Student: How does a nanobody grip a largely helical surface where methionines and other oily side chains lie among polar and charged ones? The target is the phage gp6-like head-tail connector protein from Acinetobacter.

Target sequence: MSQFLTLEQVKLNLKVDHDEEDDLILSLIRAAFDAFEQETNRKLYEVGAVIPEDVLNGMIVTDSIIQGAHMLIGHWYKNRESVGTGTELPMATAWLWKKHRWVNT

Starting nanobody: QLQLVESGGGLVQAGGSLRLSCTASGSADYMGWFRQGPGKEREFVASIDWSLGNTYYVDSVKGRFTISRDNAKNTLYLQMNSLKSEDTAVYYCAADVYRRGRWTPHWGKGTRVTVSS

Tutor: It has to cover nonpolar surface while leaving polar groups with partners or water. All structures and effects here come from computation rather than experiment. Numbering runs sequentially along each chain, without an antibody scheme. Mutations are always in the binder, and each variant is compared with the working design, the best so far.

Student: Binder N54 hydrogen-bonds to the backbone of target N13, and binder W103 lies against target H75, E88, L89 and P90. Does N54->Y/W103->Y lose or gain affinity?

Tutor: It is predicted to lose a great deal. No reliable bound arrangement emerges, so contacts cannot explain the loss, and neither mutation can be singled out.

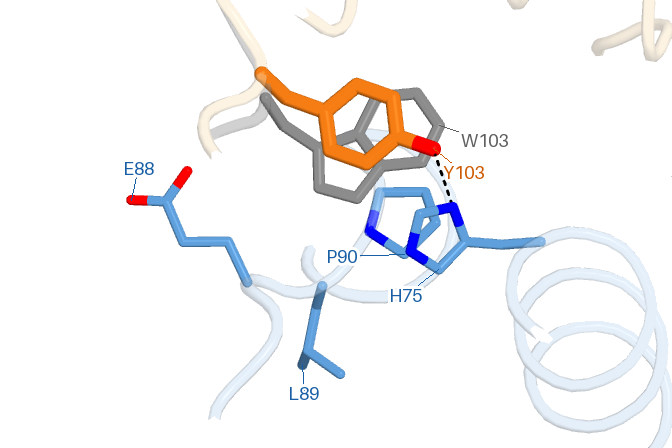
W103->Y beside target H75, E88, L89 and P90, with the old side chain gray, the new one orange and target residues blue. In every panel, a dashed line is a polar contact in that particular model; the text follows the consensus of the predictions, so the two can differ.

Student: Binder Y30 touches target M71 and P90 and hydrogen-bonds to the M71 backbone. Does Y30->W lose affinity?

Tutor: Yes, predicted affinity falls sharply. Tryptophan still touches target M71 but gives up the hydrogen bond and P90. The spot probably suits tyrosine's shape and hydroxyl.

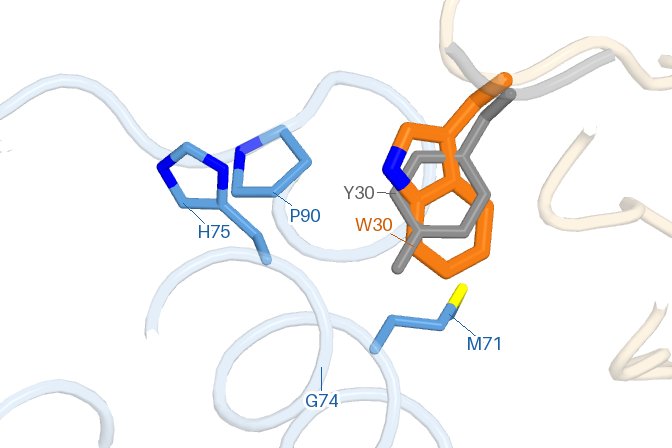
Y30->W beside target M71, G74, H75 and P90.

Student: Binder Y56 hydrogen-bonds to target N13 and rests on target Q67, H70 and M71. Should Y56->L go into affinity maturation?

Tutor: No; it seems to undermine modelled binding severely. Leucine keeps target Q67 and M71 but loses N13 and H70, presumably for want of reach and a hydroxyl. New hydrogen bonds elsewhere do not compensate.

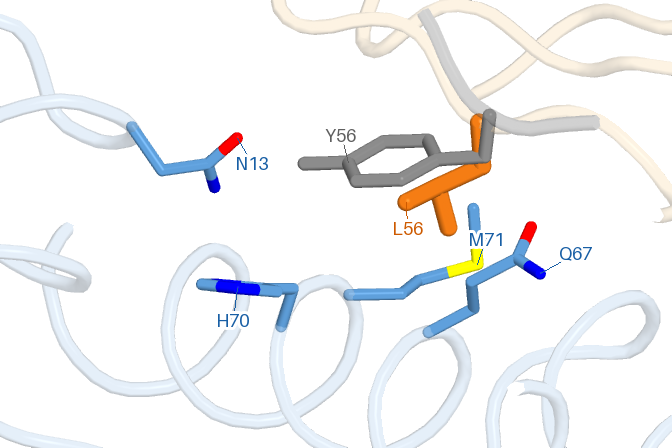
Y56->L with target N13, Q67, H70 and M71.

Student: Binder D96 sits against target M91 and hydrogen-bonds to its backbone. What happens to binding with D96->I?

Tutor: It is expected to deteriorate greatly. The complex is too uncertain to read contacts from, but isoleucine's side chain cannot accept a hydrogen bond, which may be the trouble.

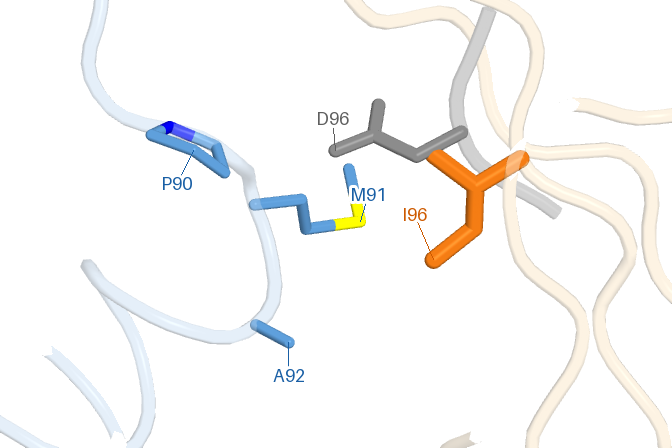
D96->I near target P90, M91 and A92.

Student: Binder L52 touches target K78, and its backbone hydrogen-bonds to target K15. Binder G101 only grazes target E88. Is the effect of L52->Y/G101->A positive, negative or null?

Tutor: Negative, by prediction. Tyrosine stays against target K78 but loses the K15 bond, while alanine still hardly reaches E88. Other contacts with target N13, Q67 and N79 disappear, suggesting a shifted fit that either mutation could cause.

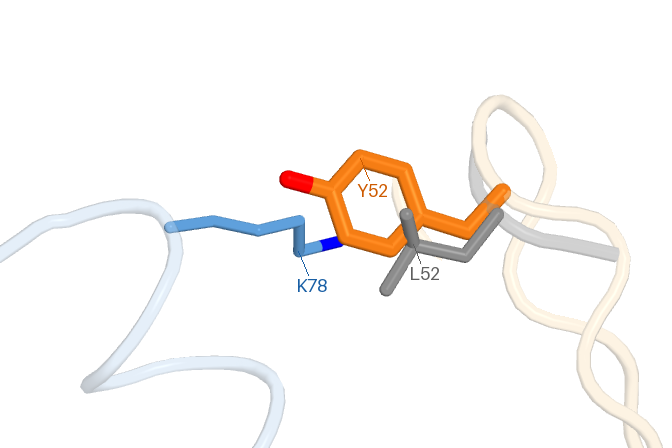
L52->Y next to target K78.

Student: Binder Y98 leans on target H75 and N79. Does Y98->H lose or gain affinity?

Tutor: It loses predicted affinity. Histidine retains target H75 but not N79, so the smaller ring probably covers too little of this patch.

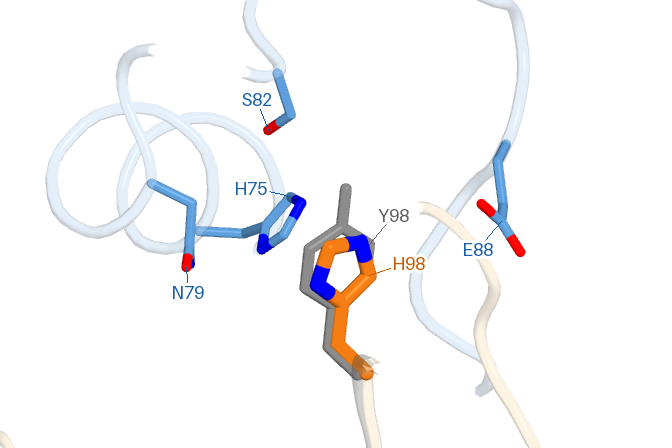
Y98->H among target H75, N79, S82 and E88.

Student: Back to binder Y56, with its bond to target N13 and its ring on Q67, H70 and M71. Does Y56->W lose affinity?

Tutor: Yes, computed affinity drops, though less than with leucine. Tryptophan preserves the ring contacts but not the bond to target N13. Together, these variants suggest that both ring and hydroxyl contribute.

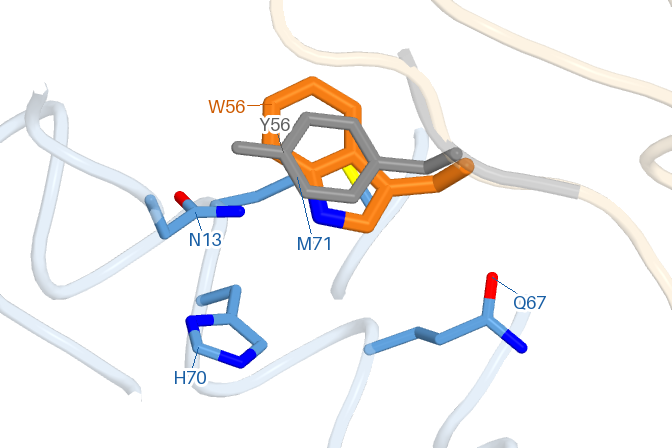
Y56->W with target N13, Q67, H70 and M71.

Student: Binder Y30 bonds to the target backbone at M71 and touches P90, while binder N54 bonds to it at N13. Should Y30->K/N54->T go into affinity maturation?

Tutor: No; it appears to weaken predicted binding drastically, leaving no trustworthy placement on the target. Putting a charge against nonpolar target M71 and P90 is a plausible cause, although this pair does not isolate it.

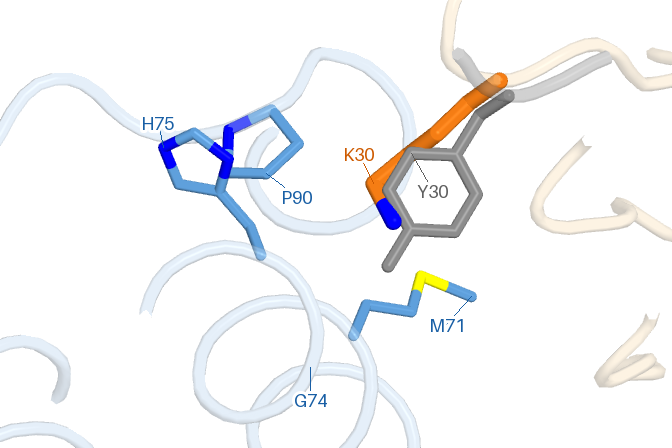
Y30->K beside target M71, G74, H75 and P90.

Student: Binder L52 contacts target K15 and K78, and binder Y98 contacts target H75 and N79. What happens to binding with L52->R/Y98->W?

Tutor: It is predicted to improve, and this becomes the working design. Arginine keeps the backbone bond to target K15, despite sitting near the like charge of K78. Tryptophan keeps target H75 and trades N79 for S82 and E88. Its broader ring may cover the patch better, but the credit belongs to the pair.

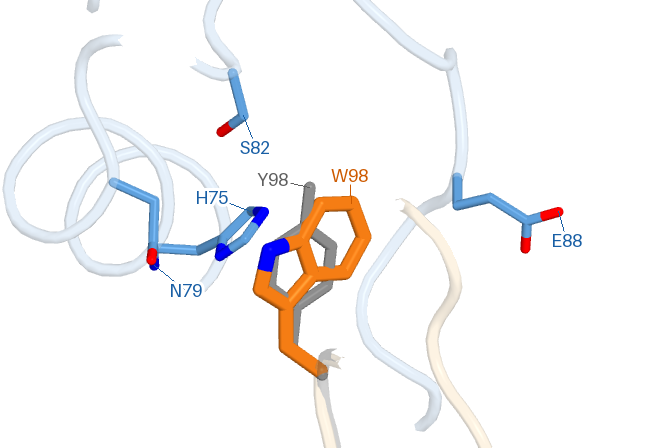
Y98->W among target H75, N79, S82 and E88.

Student: Binder D49 forms a salt bridge with target K78, and binder N54 still bonds to the backbone of target N13. Is the effect of D49->E/N54->T positive, negative or null?

Tutor: About null in the predictions, so neither is kept. Glutamate preserves the salt bridge and threonine the hydrogen bond, while gains and losses elsewhere may cancel. Threonine's tolerance here points toward Y30->K as the earlier problem.

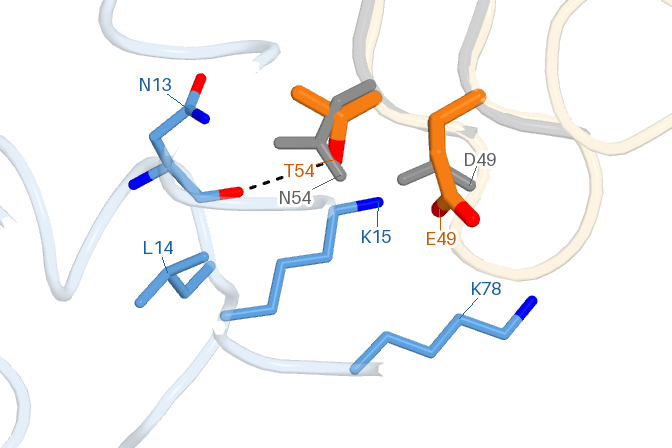
N54->T and D49->E with target N13, L14, K15 and K78.

Student: Binder G101 makes only glancing contact with target E88. Does G101->M lose or gain affinity?

Tutor: It gains predicted affinity and joins the working design. Methionine reaches target E81 and S82. Its long, flexible side chain probably adds contact where glycine offers almost none, since even polar residues have carbon atoms to rest against.

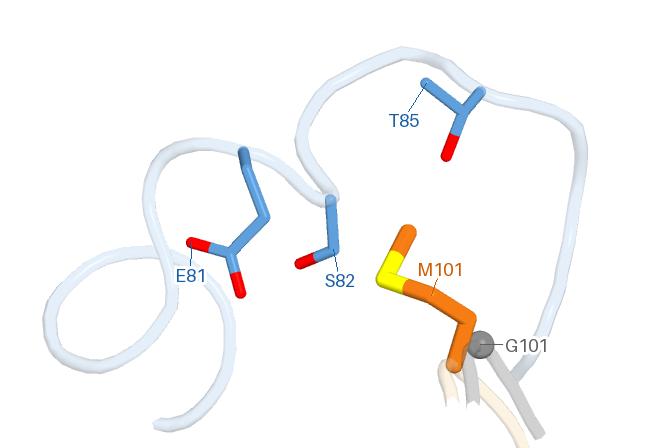
G101->M near target E81, S82 and T85.

Student: In this working design, binder Y30 touches and bonds to target M71, while binder Y56 bonds to target N13 and meets Q67, H70 and M71. Does Y30->I/Y56->L lose affinity?

Tutor: Yes, the computed loss is large. Isoleucine touches target M71 and P90, and leucine touches target Q67, G68, M71 and L96, but both tyrosine hydrogen bonds vanish, as does binder R52's bond to target K15. Oily contact alone apparently cannot replace these tyrosines.

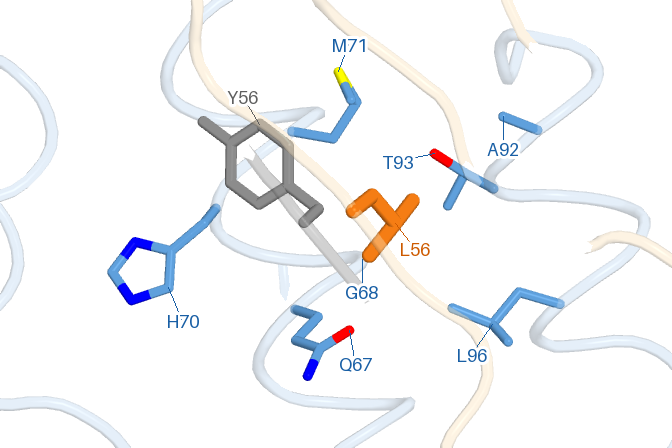
Y56->L amid target residues including Q67, G68, H70, M71 and L96.

Student: Binder W98 spans target H75, S82 and E88. Should W98->S go into affinity maturation?

Tutor: No; modelled binding suffers badly. There is no dependable complex to inspect, but the result agrees with the histidine variant in suggesting that this position needs a large ring.

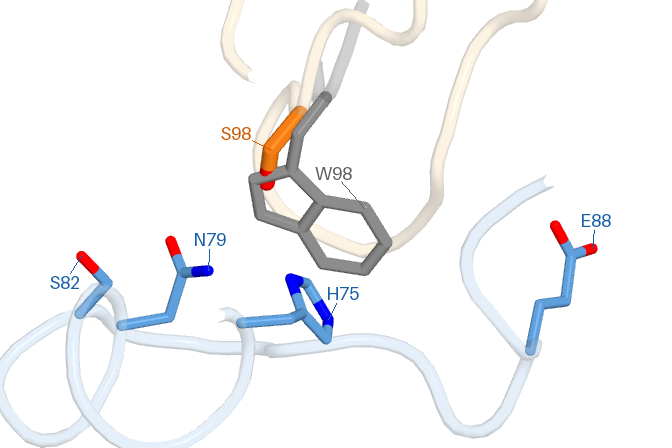
W98->S among target H75, N79, S82 and E88.

Student: Binder R52, still near target K78, now touches target L14 and hydrogen-bonds to the G74 backbone, besides its own backbone bond to K15. What happens to binding with R52->G?

Tutor: It deteriorates steeply in the prediction. Glycine keeps only the bond to target K15, and nearby binder residues lose contacts with target N13 and Q67. Arginine's side chain probably helps seat the loop, which glycine may also loosen.

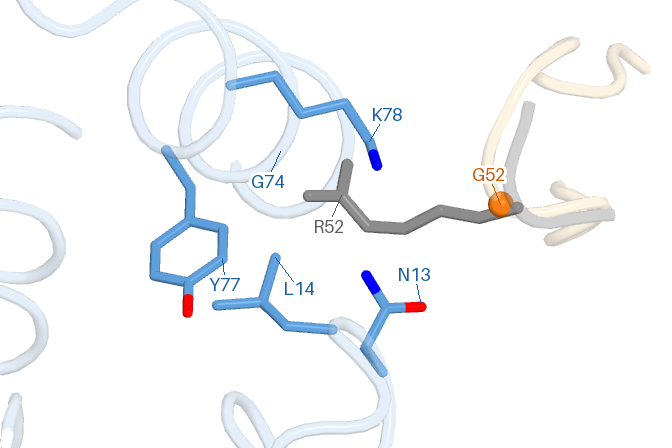
R52->G with target N13, L14, G74, Y77 and K78.

Student: Binder N54 now lies against target N13 and hydrogen-bonds to both its backbone and its side chain. Is the effect of N54->S positive, negative or null?

Tutor: Positive, as computed, so serine is carried forward. It keeps just the bond to the target N13 backbone. Binder R52 gains contact with target K15, while a contact with target D63 and a bond to E88 go. The contacts do not readily explain the gain; perhaps a smaller residue lets the loop settle.

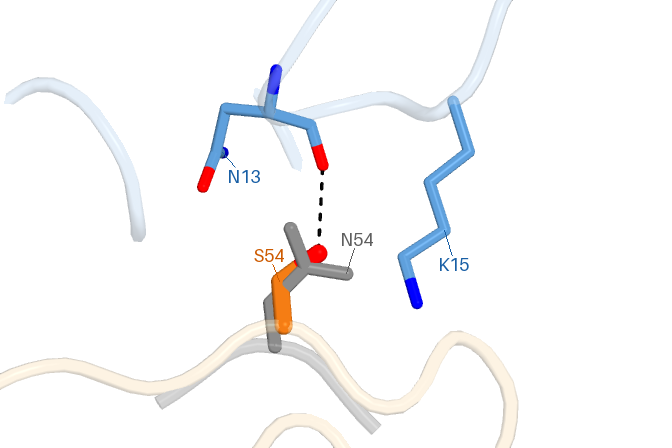
N54->S beside target N13 and K15.

Student: Binder Y30 touches target M71 and P90, binder D96 touches target M91, and each bonds to the target backbone. Does Y30->V/D96->Y lose or gain affinity?

Tutor: It is predicted to lose heavily, with no credible bound structure. Removing both hydrogen-bonding groups is a likely reason, consistent with the single mutations at these positions, though their shares cannot be separated.

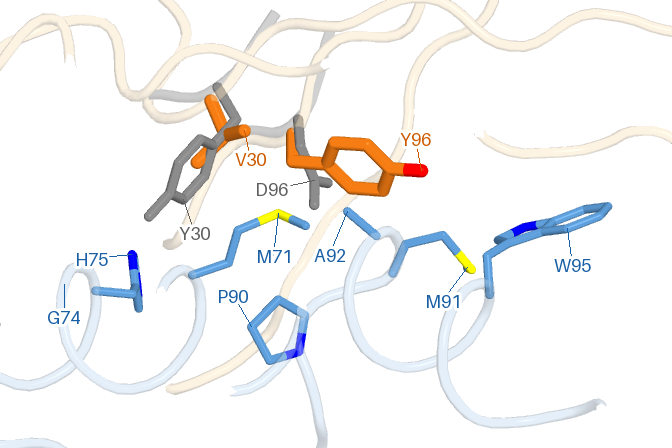
D96->Y and Y30->V amid target residues including M71, P90, M91 and W95.

Student: Which design comes out best overall?

Tutor: The one carrying L52->R/N54->S/Y98->W/G101->M. Its predicted binding is far better than the starting nanobody's, and its interface is modelled with confidence.

Final sequence: QLQLVESGGGLVQAGGSLRLSCTASGSADYMGWFRQGPGKEREFVASIDWSRGSTYYVDSVKGRFTISRDNAKNTLYLQMNSLKSEDTAVYYCAADVWRRMRWTPHWGKGTRVTVSS

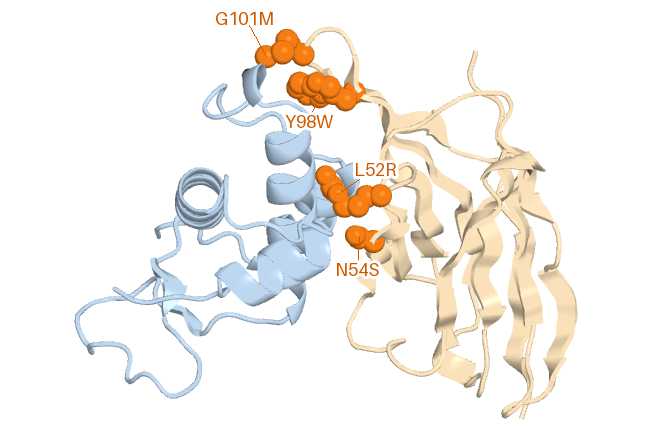
The whole final complex, with the target pale blue, the binder pale orange and side chains that differ from the start as orange spheres.

Student: So what does this target want from a binder?

Tutor: The predictions favor broad side-chain contact combined with well-placed hydrogen bonds. That means tyrosine at binder position 30, bonding to the target M71 backbone, tyrosine at 56, bonding to target N13, and aspartate at 96, bonding to the target M91 backbone.

Around these, they favor a large aromatic at binder position 98 over target H75, S82 and E88, methionine at 101 reaching target E81, S82 and T85, arginine at 52 along target L14 and K15, and a small polar serine at 54. Binder W103 is best retained, though it is never changed alone. Binder F34, F44, P105 and W107 cover the nonpolar patch around target M91 and W95, but no variant tests them.

The predictions argue against replacing either tyrosine, even with tryptophan, putting a nonpolar residue at 96, shrinking residue 98 or stripping the side chain from 52.